A helical minibinder against a thioredoxin family protein

The starting design was an 88-residue helical minibinder that lay with its third and fourth helices against the target, a thioredoxin family protein from Oxalobacteraceae. All structures and binding effects described here were computed, and none was measured.

Target sequence: MRSPQFTLYSRSYCHLCDDMLAGLQAMAGAQPLTVDVIDIDADPALVARFDELVPVLFGADLAAPELCHYFLDPDVVRAYLGSDPGFACTGSDAGAEPRTPSSPLEVAPAERGNRGLTA

Starting binder sequence: SMDEKAANRIVDMILDIVEKGEVTEKNIRKIHAAMKKNGFSLNDVMRVFLRAQKRVMEESPEKYKDLYIRHLFTIQDEIIALYRADAQ

Predicted structure:
Amino acid sequence: MRSPQFTLYSRSYCHLCDDMLAGLQAMAGAQPLTVDVIDIDADPALVARFDELVPVLFGADLAAPELCHYFLDPDVVRAYLGSDPGFACTGSDAGAEPRTPSSPLEVAPAERGNRGLTA
Amino acid sequence: SMDEKAANRIVDMILDIVEKGEVTEKNIRKIHAAMKKNGFSLNDVMRVFLRAQKRVMEESPEKYKDLYIRHLFTIQDEIIALYRADAQ
């Protein structure tokens, strides 16, 4: 159950999926990162579920709610990484900055408090 | 929730621009204005572009799919940037 830290539902021709992976790697820093990238078009049940939602990011437990979709949410992901016993807790994360807009409310260049990503 | 009729009209507008190769600043601003007029959130924008991509993959001639998808990404990235600027 715990082999990958994340599952990313993705699609061919998905530059935002690439952006999300890059953001996760930046948050992990030097820590190993395992992401199971699933092409939804290979499974009609996944298409029915995620067709207008990719990229969608889950943690290790696919029965839990999604972490985010379209754009990396660094606060949600950092909270998840802090709760994952298999992931080394970072003392600091030297500026994981997602490229994507966060929510319609605000758009800001990421800078981080010292919540420690995380890796 | 997104008005489905407005979304489908905007998908049609985007695909017409893409198929004619008319990916210009003026046309991107026209798409952006239509989305804002219909009250679309950034999440709604993302749904519209995923719908447009699906139509390209299902309906476009194979030799044009890569080109049309690249046009969609260009338009999408510019619209996202306009939404981010609006939030400032």
């Amino acid at each position: 159950m715990r082999s990958p830290q994340f599952t990313l539902y993705s699609r061919s021709y998905c530059h935002l999926c690439d952006d999300m992976l890059a953001g996760l790697q930046a948050m992990a820093g030097a820590q190993p990162l395992t992401v199971d990238v699933i092409d939804i078009d290979a499974d009609p049940a996944l298409v029915a579920r995620f067709d207008e939602l990719v990229p969608v990011l889950f943690g290790a437990d696919l029965a839990a709610p999604e972490l985010c979709h379209y754009f990396l949410d660094p606060d949600v992901v950092r909270a998840y990484l802090g709760s994952d016993p298999g992931f080394a807790c970072t003392g600091s994360d030297a500026g994981a900055e997602p490229r994507t807009p966060s929510s319609p409310l605000e758009v800001a260049p990421a800078e981080r408090g010292n919540r420690g990503l995380t890796a | 929730s997104m008005d489905e009729k407005a979304a489908n009209r905007i998908v049609d507008m985007i695909l017409d621009i893409v198929e004619k190769g008319e990916v210009t600043e003026k046309n991107i601003r026209k798409i952006h204005a239509a989305m804002k007029k219909n009250g679309f959130s950034l999440n709604d924008v993302m749904r519209v572009f995923l719908r447009a991509q699906k139509r390209v993959m299902e309906e476009s001639p194979e030799k044009y799919k890569d080109l049309y998808i690249r046009h969609l990404f260009t338009i999408q990235d510019e619209i996202i940037a306009l939404y981010r600027a609006d939030a400032q």

Along helix 3, the binder's L42, N43 and M46 covered an aromatic patch formed by target Y70 and F71, and binder L50 rested on target E52 and V54. Binder R47 and R51 formed salt bridges with target E52, as binder K54 did with target D51. Farther along, binder Q53 hydrogen-bonded to the backbone of target S12 and Y13, and binder M57 lay against that tyrosine. Helix 4 brought D66, I69 and F73 to target Y13, F73 and D77 to target H15, and I80 to target F71. Each trial began from the best design so far, the incumbent.

Trial 1 made the swap L42F in helix 3, and it ranked worse than the starting design. Phenylalanine touched target F71 as leucine had, but the binder shifted and its N43 lost contact with target Y70. The larger, stiffer ring may have fitted only at the cost of disturbing its neighbour. Leucine stayed.

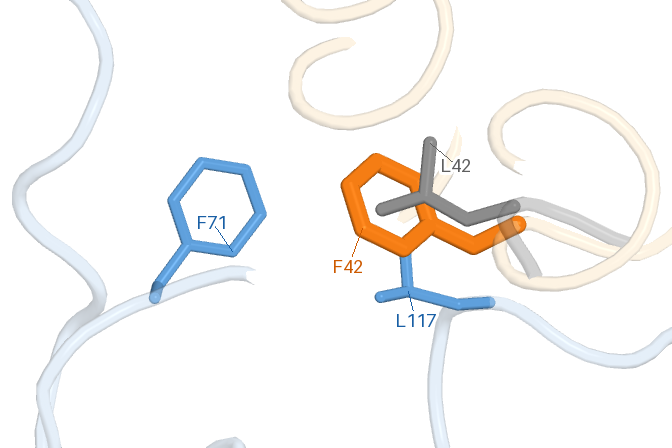
L42F is shown in the variant's pose, with the old side chain in gray, the new one in orange and target F71 and L117 in blue. Here and below, any dashes link polar atoms that lie close in one sampled model; the text follows the consensus of the predictions, so the two can differ.

In trial 2, M46I, a turn farther along helix 3, scored above the starting design. Isoleucine kept methionine's contacts with target Y70 and F71 and also reached target L16. Elsewhere, binder F73 picked up target C14, while binder Q53 and D66 lost their hydrogen bonds to target Y13. A compact, branched side chain plausibly filled this hydrophobic site well enough to outweigh those losses. This variant became the incumbent.

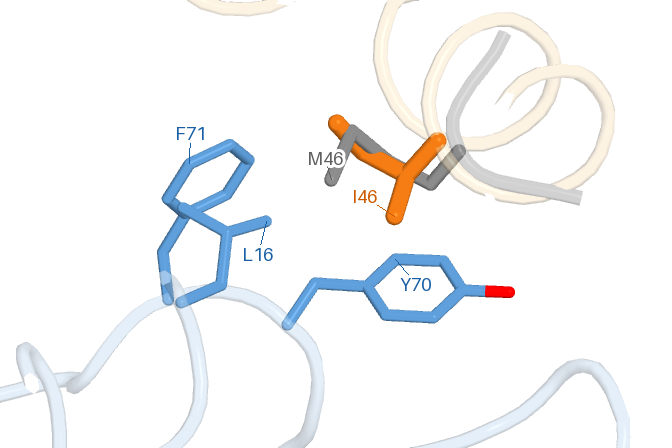
M46I is shown among target L16, Y70 and F71.

Trial 3 tried I46G, and predicted binding was reduced. With no side chain, the position only grazed target L16 and Y70 and no longer met F71. The binder moved, gaining some packing elsewhere but bringing its D77 near the like charge of target D19. Lost hydrophobic contact was the likely cost, perhaps compounded by glycine's poor support for a helix.

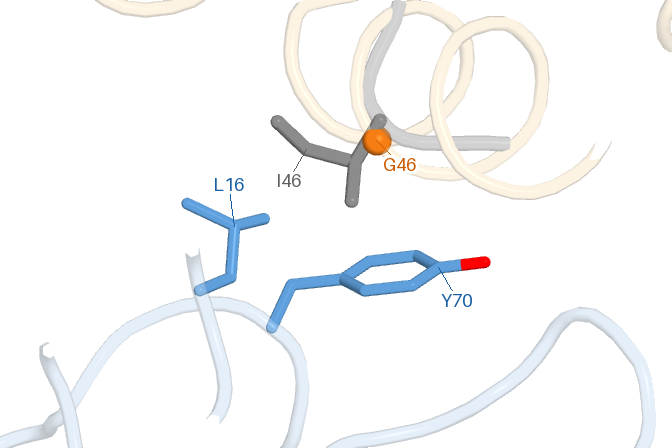
I46G is shown in the variant's pose with target L16 and Y70.

Trial 4, R51A in helix 3, ranked far worse than the incumbent. Arginine had formed a salt bridge with target E52, which a short, uncharged alanine cannot do. The variant could not be placed reliably on the target, so the importance of that bridge was an inference from the earlier structure.

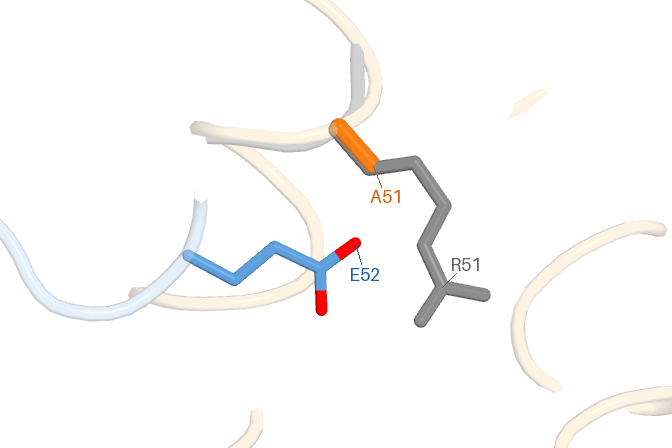
R51A is overlaid on the incumbent's pose beside target E52.

With I46W, trial 5 scored far below the incumbent. No dependable pose emerged, but tryptophan was probably too bulky for the space isoleucine occupied among target L16, Y70 and F71. Taken with the glycine result, this suggested a site that needed filling and had limited room.

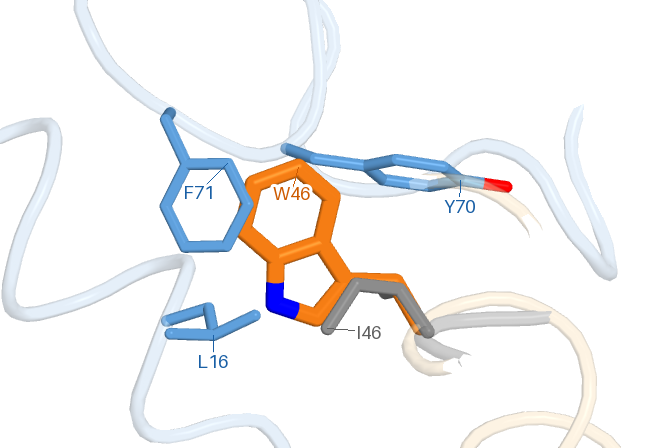
I46W is overlaid on the incumbent's pose with target L16, Y70 and F71.

Trial 6 introduced K26E in helix 2 and left predicted binding essentially unchanged. Neither lysine nor glutamate made a lasting contact with the target, which may be why reversing the charge mattered so little even though the pose moved. The swap was not kept.

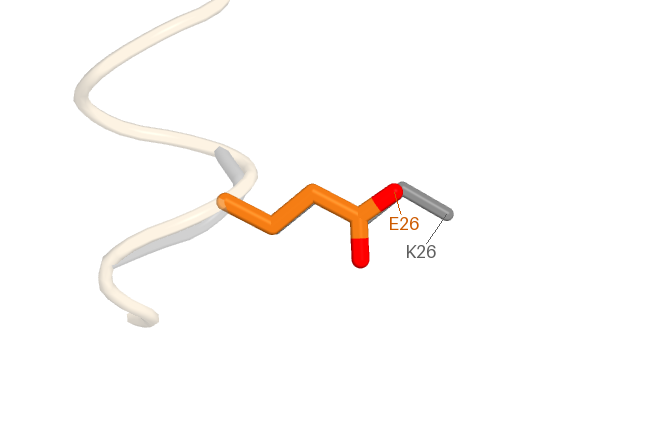
K26E is shown in the variant's pose, with no target residue near enough to draw.

Trial 7 combined I46M and L50N in helix 3 with I69M in helix 4, and the set was predicted to impair binding severely. Binder M46 still touched target L16, Y70 and F71, and binder M69 still touched target Y13. At position 50, leucine's packing against target E52, V54 and Y70 gave way to asparagine's hydrogen bonds to the backbone of E52 and V54, with packing on E52 retained. As the binder shifted, its Q53 traded packing on target Y13 for backbone hydrogen bonds there and at S12. Undoing the favourable swap at 46 may have contributed, but the contacts did not account for so large a drop.

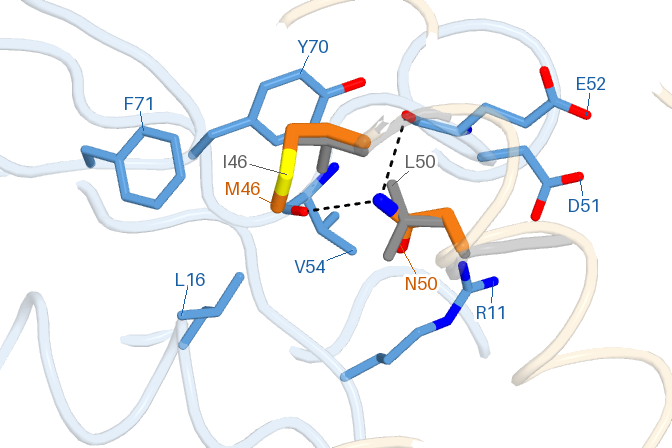
L50N and I46M are shown in the variant's pose with target R11, L16, D51, E52, V54, Y70 and F71.

In trial 8, Q53E in helix 3 ranked about level with the incumbent. Glutamate is close to glutamine in shape, and despite a change in pose it leaned on target Y13 as glutamine had. That contact appeared indifferent to the added charge, and glutamine was retained.

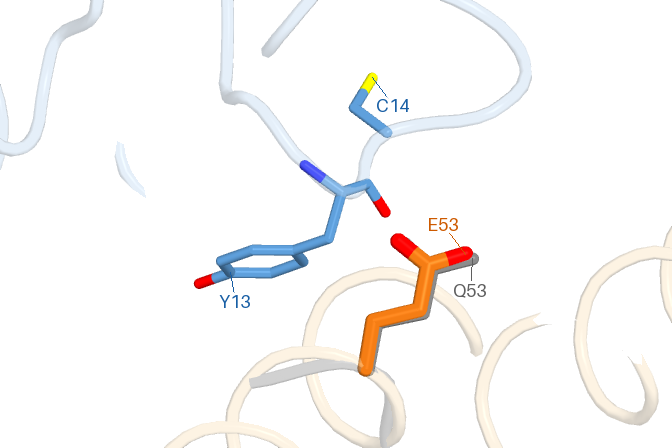
Q53E is shown in the variant's pose with target Y13 and C14.

Trial 9 brought together N43R, Q53I and D77L, and it ranked far worse. In the incumbent, binder N43 and Q53 in helix 3 had rested on target Y70 and Y13, respectively, and binder D77 in helix 4 had hydrogen-bonded to target H15. Leucine could not have kept that bond, but with simultaneous swaps and no trustworthy pose, the cause remained open.

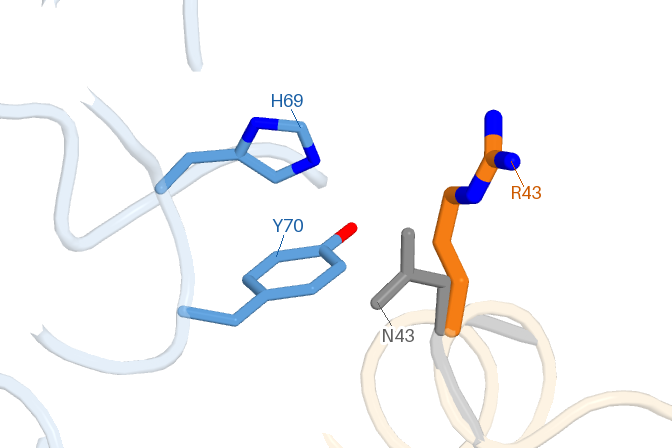
N43R is overlaid on the incumbent's pose with target H69 and Y70.

Trial 10 made R47W and M57F in helix 3 and Q76L in helix 4, and predicted binding was greatly reduced. The original residues had supplied, in that order, a salt bridge to target E52, packing on target Y13 and packing on target L16. The variant's placement was uncertain. Added aromatic bulk or the loss of polar groups could have been responsible, and the swaps could not be separated.

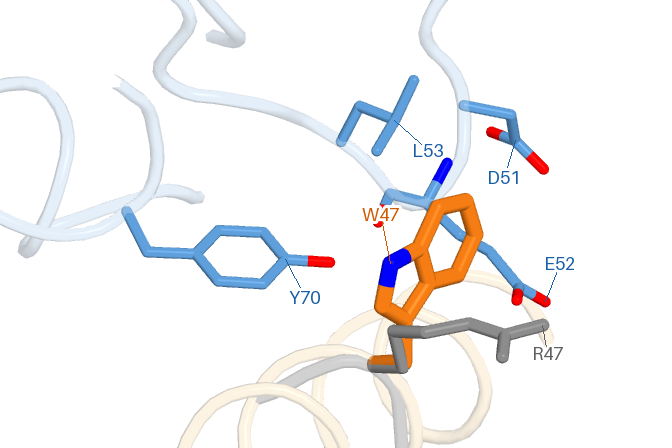
R47W is overlaid on the incumbent's pose with target D51, E52, L53 and Y70.

The helix 4 swap I80K, in trial 11, scored far below the incumbent. Isoleucine had sat against target F71, the ring also contacted by binder L42 and I46. The lysine variant found no convincing pose, presumably because a charged group is costly to bury in such a hydrophobic cluster.

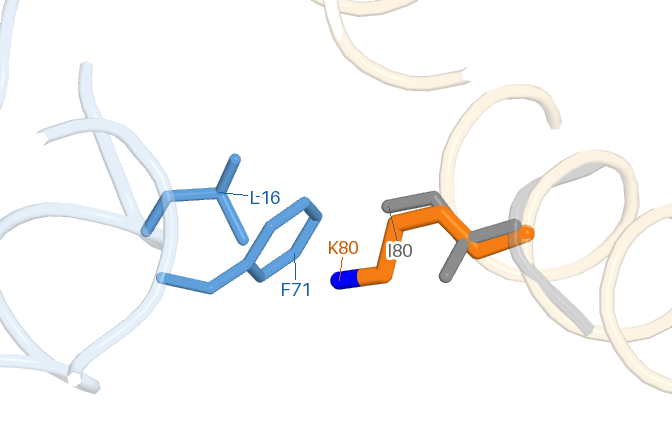
I80K is overlaid on the incumbent's pose with target L16 and F71.

Trial 12 combined L42P, L50K and Q76I, and it ranked far worse. Binder L42 had contacted target F71, binder L50 had covered target E52, V54 and Y70, and binder Q76 had met target L16. No reliable complex showed what replaced those contacts. Proline can distort a helix, and lysine put a charge where leucine had been packed, so there was more than one plausible cause.

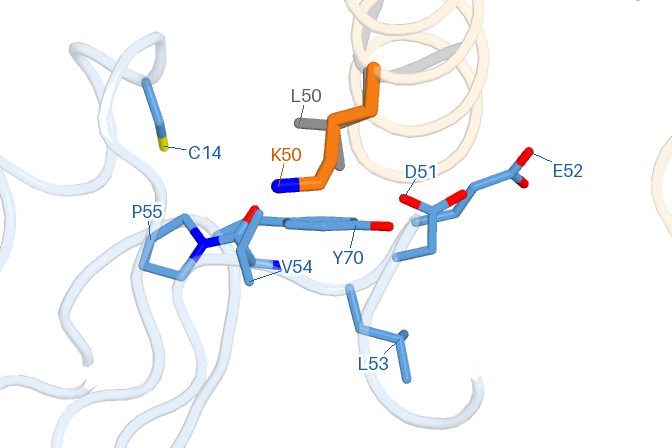
L50K is overlaid on the incumbent's pose with target C14, D51, E52, L53, V54, P55 and Y70.

Trial 13 tested L50R alone, which was predicted to impair binding greatly. Arginine touched target V54 and hydrogen-bonded to its backbone, but gave up leucine's packing on target E52 and Y70 and came close to the positive charge of target R11. The pose changed, and binder Q53 regained a hydrogen bond to the backbone of target Y13. Bulk and repulsion probably outweighed the new bonds. Although acidic target residues lay nearby, this arginine formed no salt bridge with them.

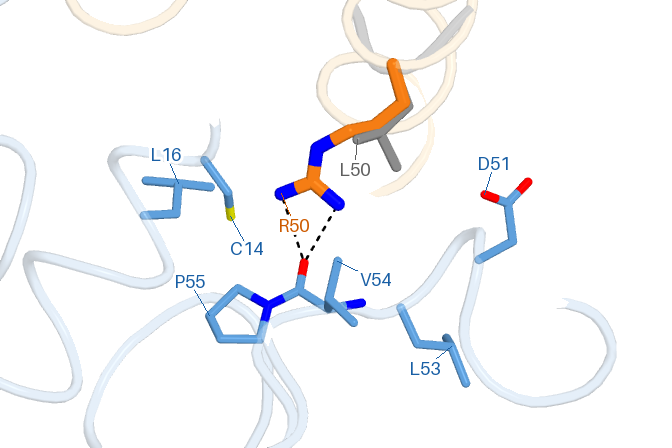
L50R is shown in the variant's pose with target C14, L16, D51, L53, V54 and P55.

In trial 14, F73N in helix 4 improved predicted binding. Phenylalanine had spread across target Y13, C14 and H15, whereas asparagine touched only H15. The contacts alone did not explain the gain, though a smaller, polar side chain may have been easier to accommodate beside the histidine. The new incumbent carried M46I and F73N.

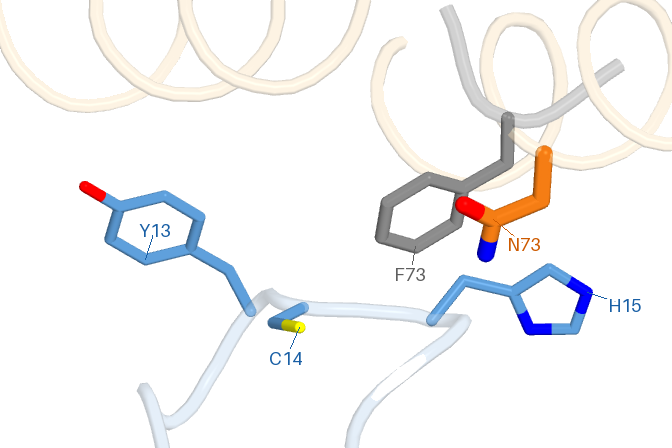
F73N is shown with target Y13, C14 and H15.

Trial 15 combined N43Y and L50N in helix 3 with E78H in helix 4, and it scored above the incumbent. Tyrosine at 43 extended a contact with target Y70 to include H69 and F71. At 50, where leucine had rested on target E52 and V54, asparagine hydrogen-bonded to their backbone and still packed against E52. Histidine at 78 met P101 and L105 in the target's C-terminal loop region, where glutamate had made no steady contact. The binder also shifted, bringing its E25 and I28 onto target L105 and its D77 onto target R99.

The broader interface was a plausible source of the gain, but no swap could be credited alone. L50N had made the same backbone bonds in trial 7, in different company and with the opposite outcome. All three swaps were carried forward.

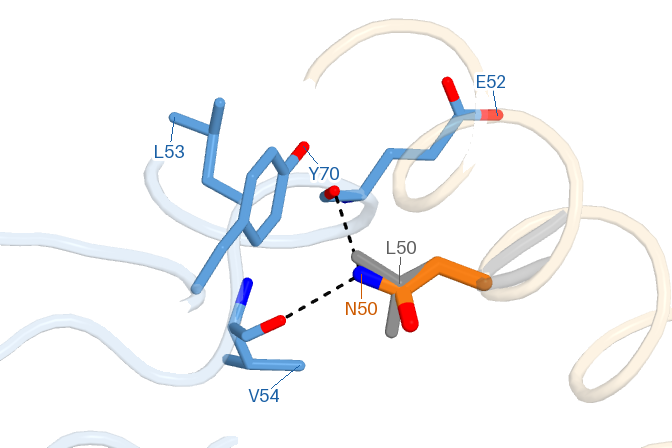
L50N is shown in the variant's pose with target E52, L53, V54 and Y70.

Predicted binding was about unchanged by R47K in trial 16. Lysine still lay against target E52 but lacked arginine's salt bridge. That bridge therefore seemed dispensable, at least while a long, positive side chain remained at this helix 3 position. The incumbent kept its arginine.

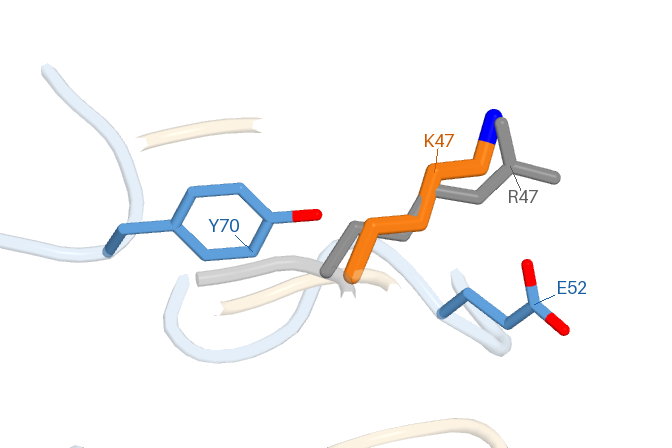
R47K is shown with target E52 and Y70.

Trial 17 made N50F, and it ranked far worse. Phenylalanine pressed against target R11, D51 and E52 but could not supply asparagine's hydrogen bonds to the backbone. The binder moved, its I28, Y43 and R47 lost packing on target L105, H69 and E52, respectively, and its D77 approached the negative charge of target D19. As with arginine at this position, a large side chain appeared to displace the surrounding interface.

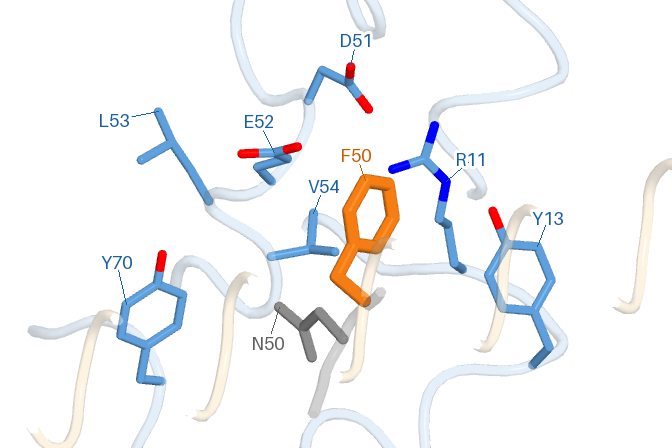
N50F is shown with target R11, Y13, D51, E52, L53, V54 and Y70.

Trial 18 joined N50L and M57L in helix 3 with L67E in helix 4, and predicted binding was sharply reduced. Leucine at 50 kept contact with target E52 without the backbone hydrogen bonds, and leucine at 57 stayed on target Y13. Position 67 exchanged packing on target E111 for a salt bridge with target R115. Among other changes in the shifted pose, binder N73 gained a hydrogen bond to target H15, while binder E25 left target L105. Losing the bonds at 50 may have mattered, but leucine had served there in earlier incumbents and was not tested alone here.

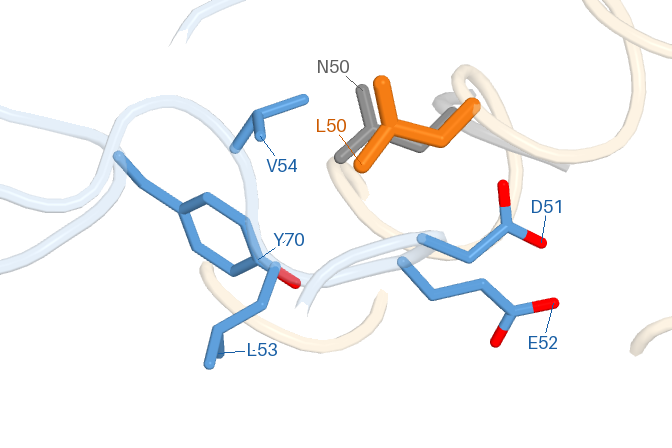
N50L is shown with target D51, E52, L53, V54 and Y70.

In trial 19, R51N scored below the incumbent. Asparagine stayed against target E52 but offered a hydrogen bond in place of the salt bridge, and binder E25 lost target L105 as the pose moved. The penalty was milder than for alanine, though on a different incumbent, suggesting that a neutral polar contact only partly replaced the charged one.

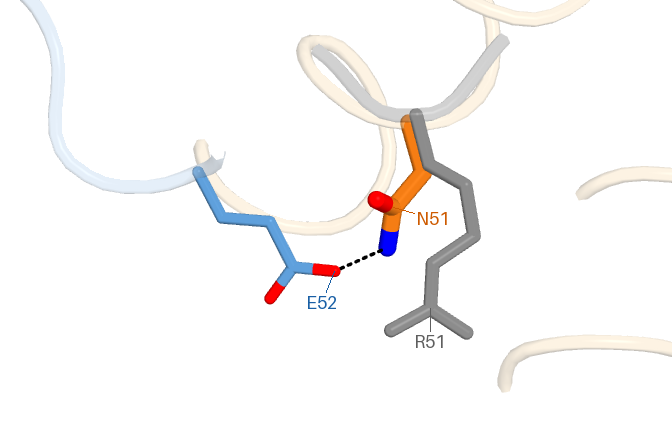
R51N is shown beside target E52.

The best design overall came from trial 15. It carried N43Y, M46I, L50N, F73N and E78H, ranked far better than the start, and had a confidently predicted interface.

Final binder sequence: SMDEKAANRIVDMILDIVEKGEVTEKNIRKIHAAMKKNGFSLYDVIRVFNRAQKRVMEESPEKYKDLYIRHLNTIQDHIIALYRADAQ

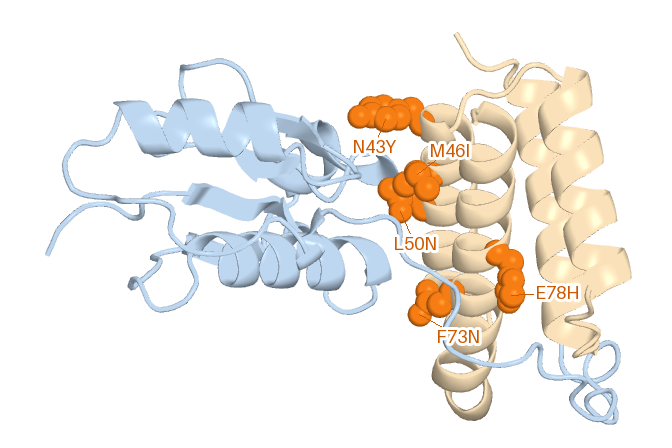
The whole final complex is shown with the target in pale blue, the binder in pale orange and the side chains that differ from the start as orange spheres.

Against this target, the predictions favored closely fitted hydrophobic side chains over target L16, Y70 and F71. At binder position 46, isoleucine did better than methionine, glycine or tryptophan. Leucine was preferred to phenylalanine at 42, and isoleucine was strongly preferred to lysine at 80. Beside that patch, target E52 was best served by arginine at binder position 51, while position 47 accepted arginine or lysine and position 53 accepted glutamine or glutamate.

The predictions also favored asparagine over phenylalanine at binder position 73, next to target H15. Binder Y43, N50 and H78 were favored as a set, engaging the target's aromatic patch, its backbone at E52 and V54, and its C-terminal loop region. The changes to avoid were a large side chain at binder position 50, an empty or overfilled site at 46, loss of the positive charge at 51, and a charge such as lysine's at 80, against target F71.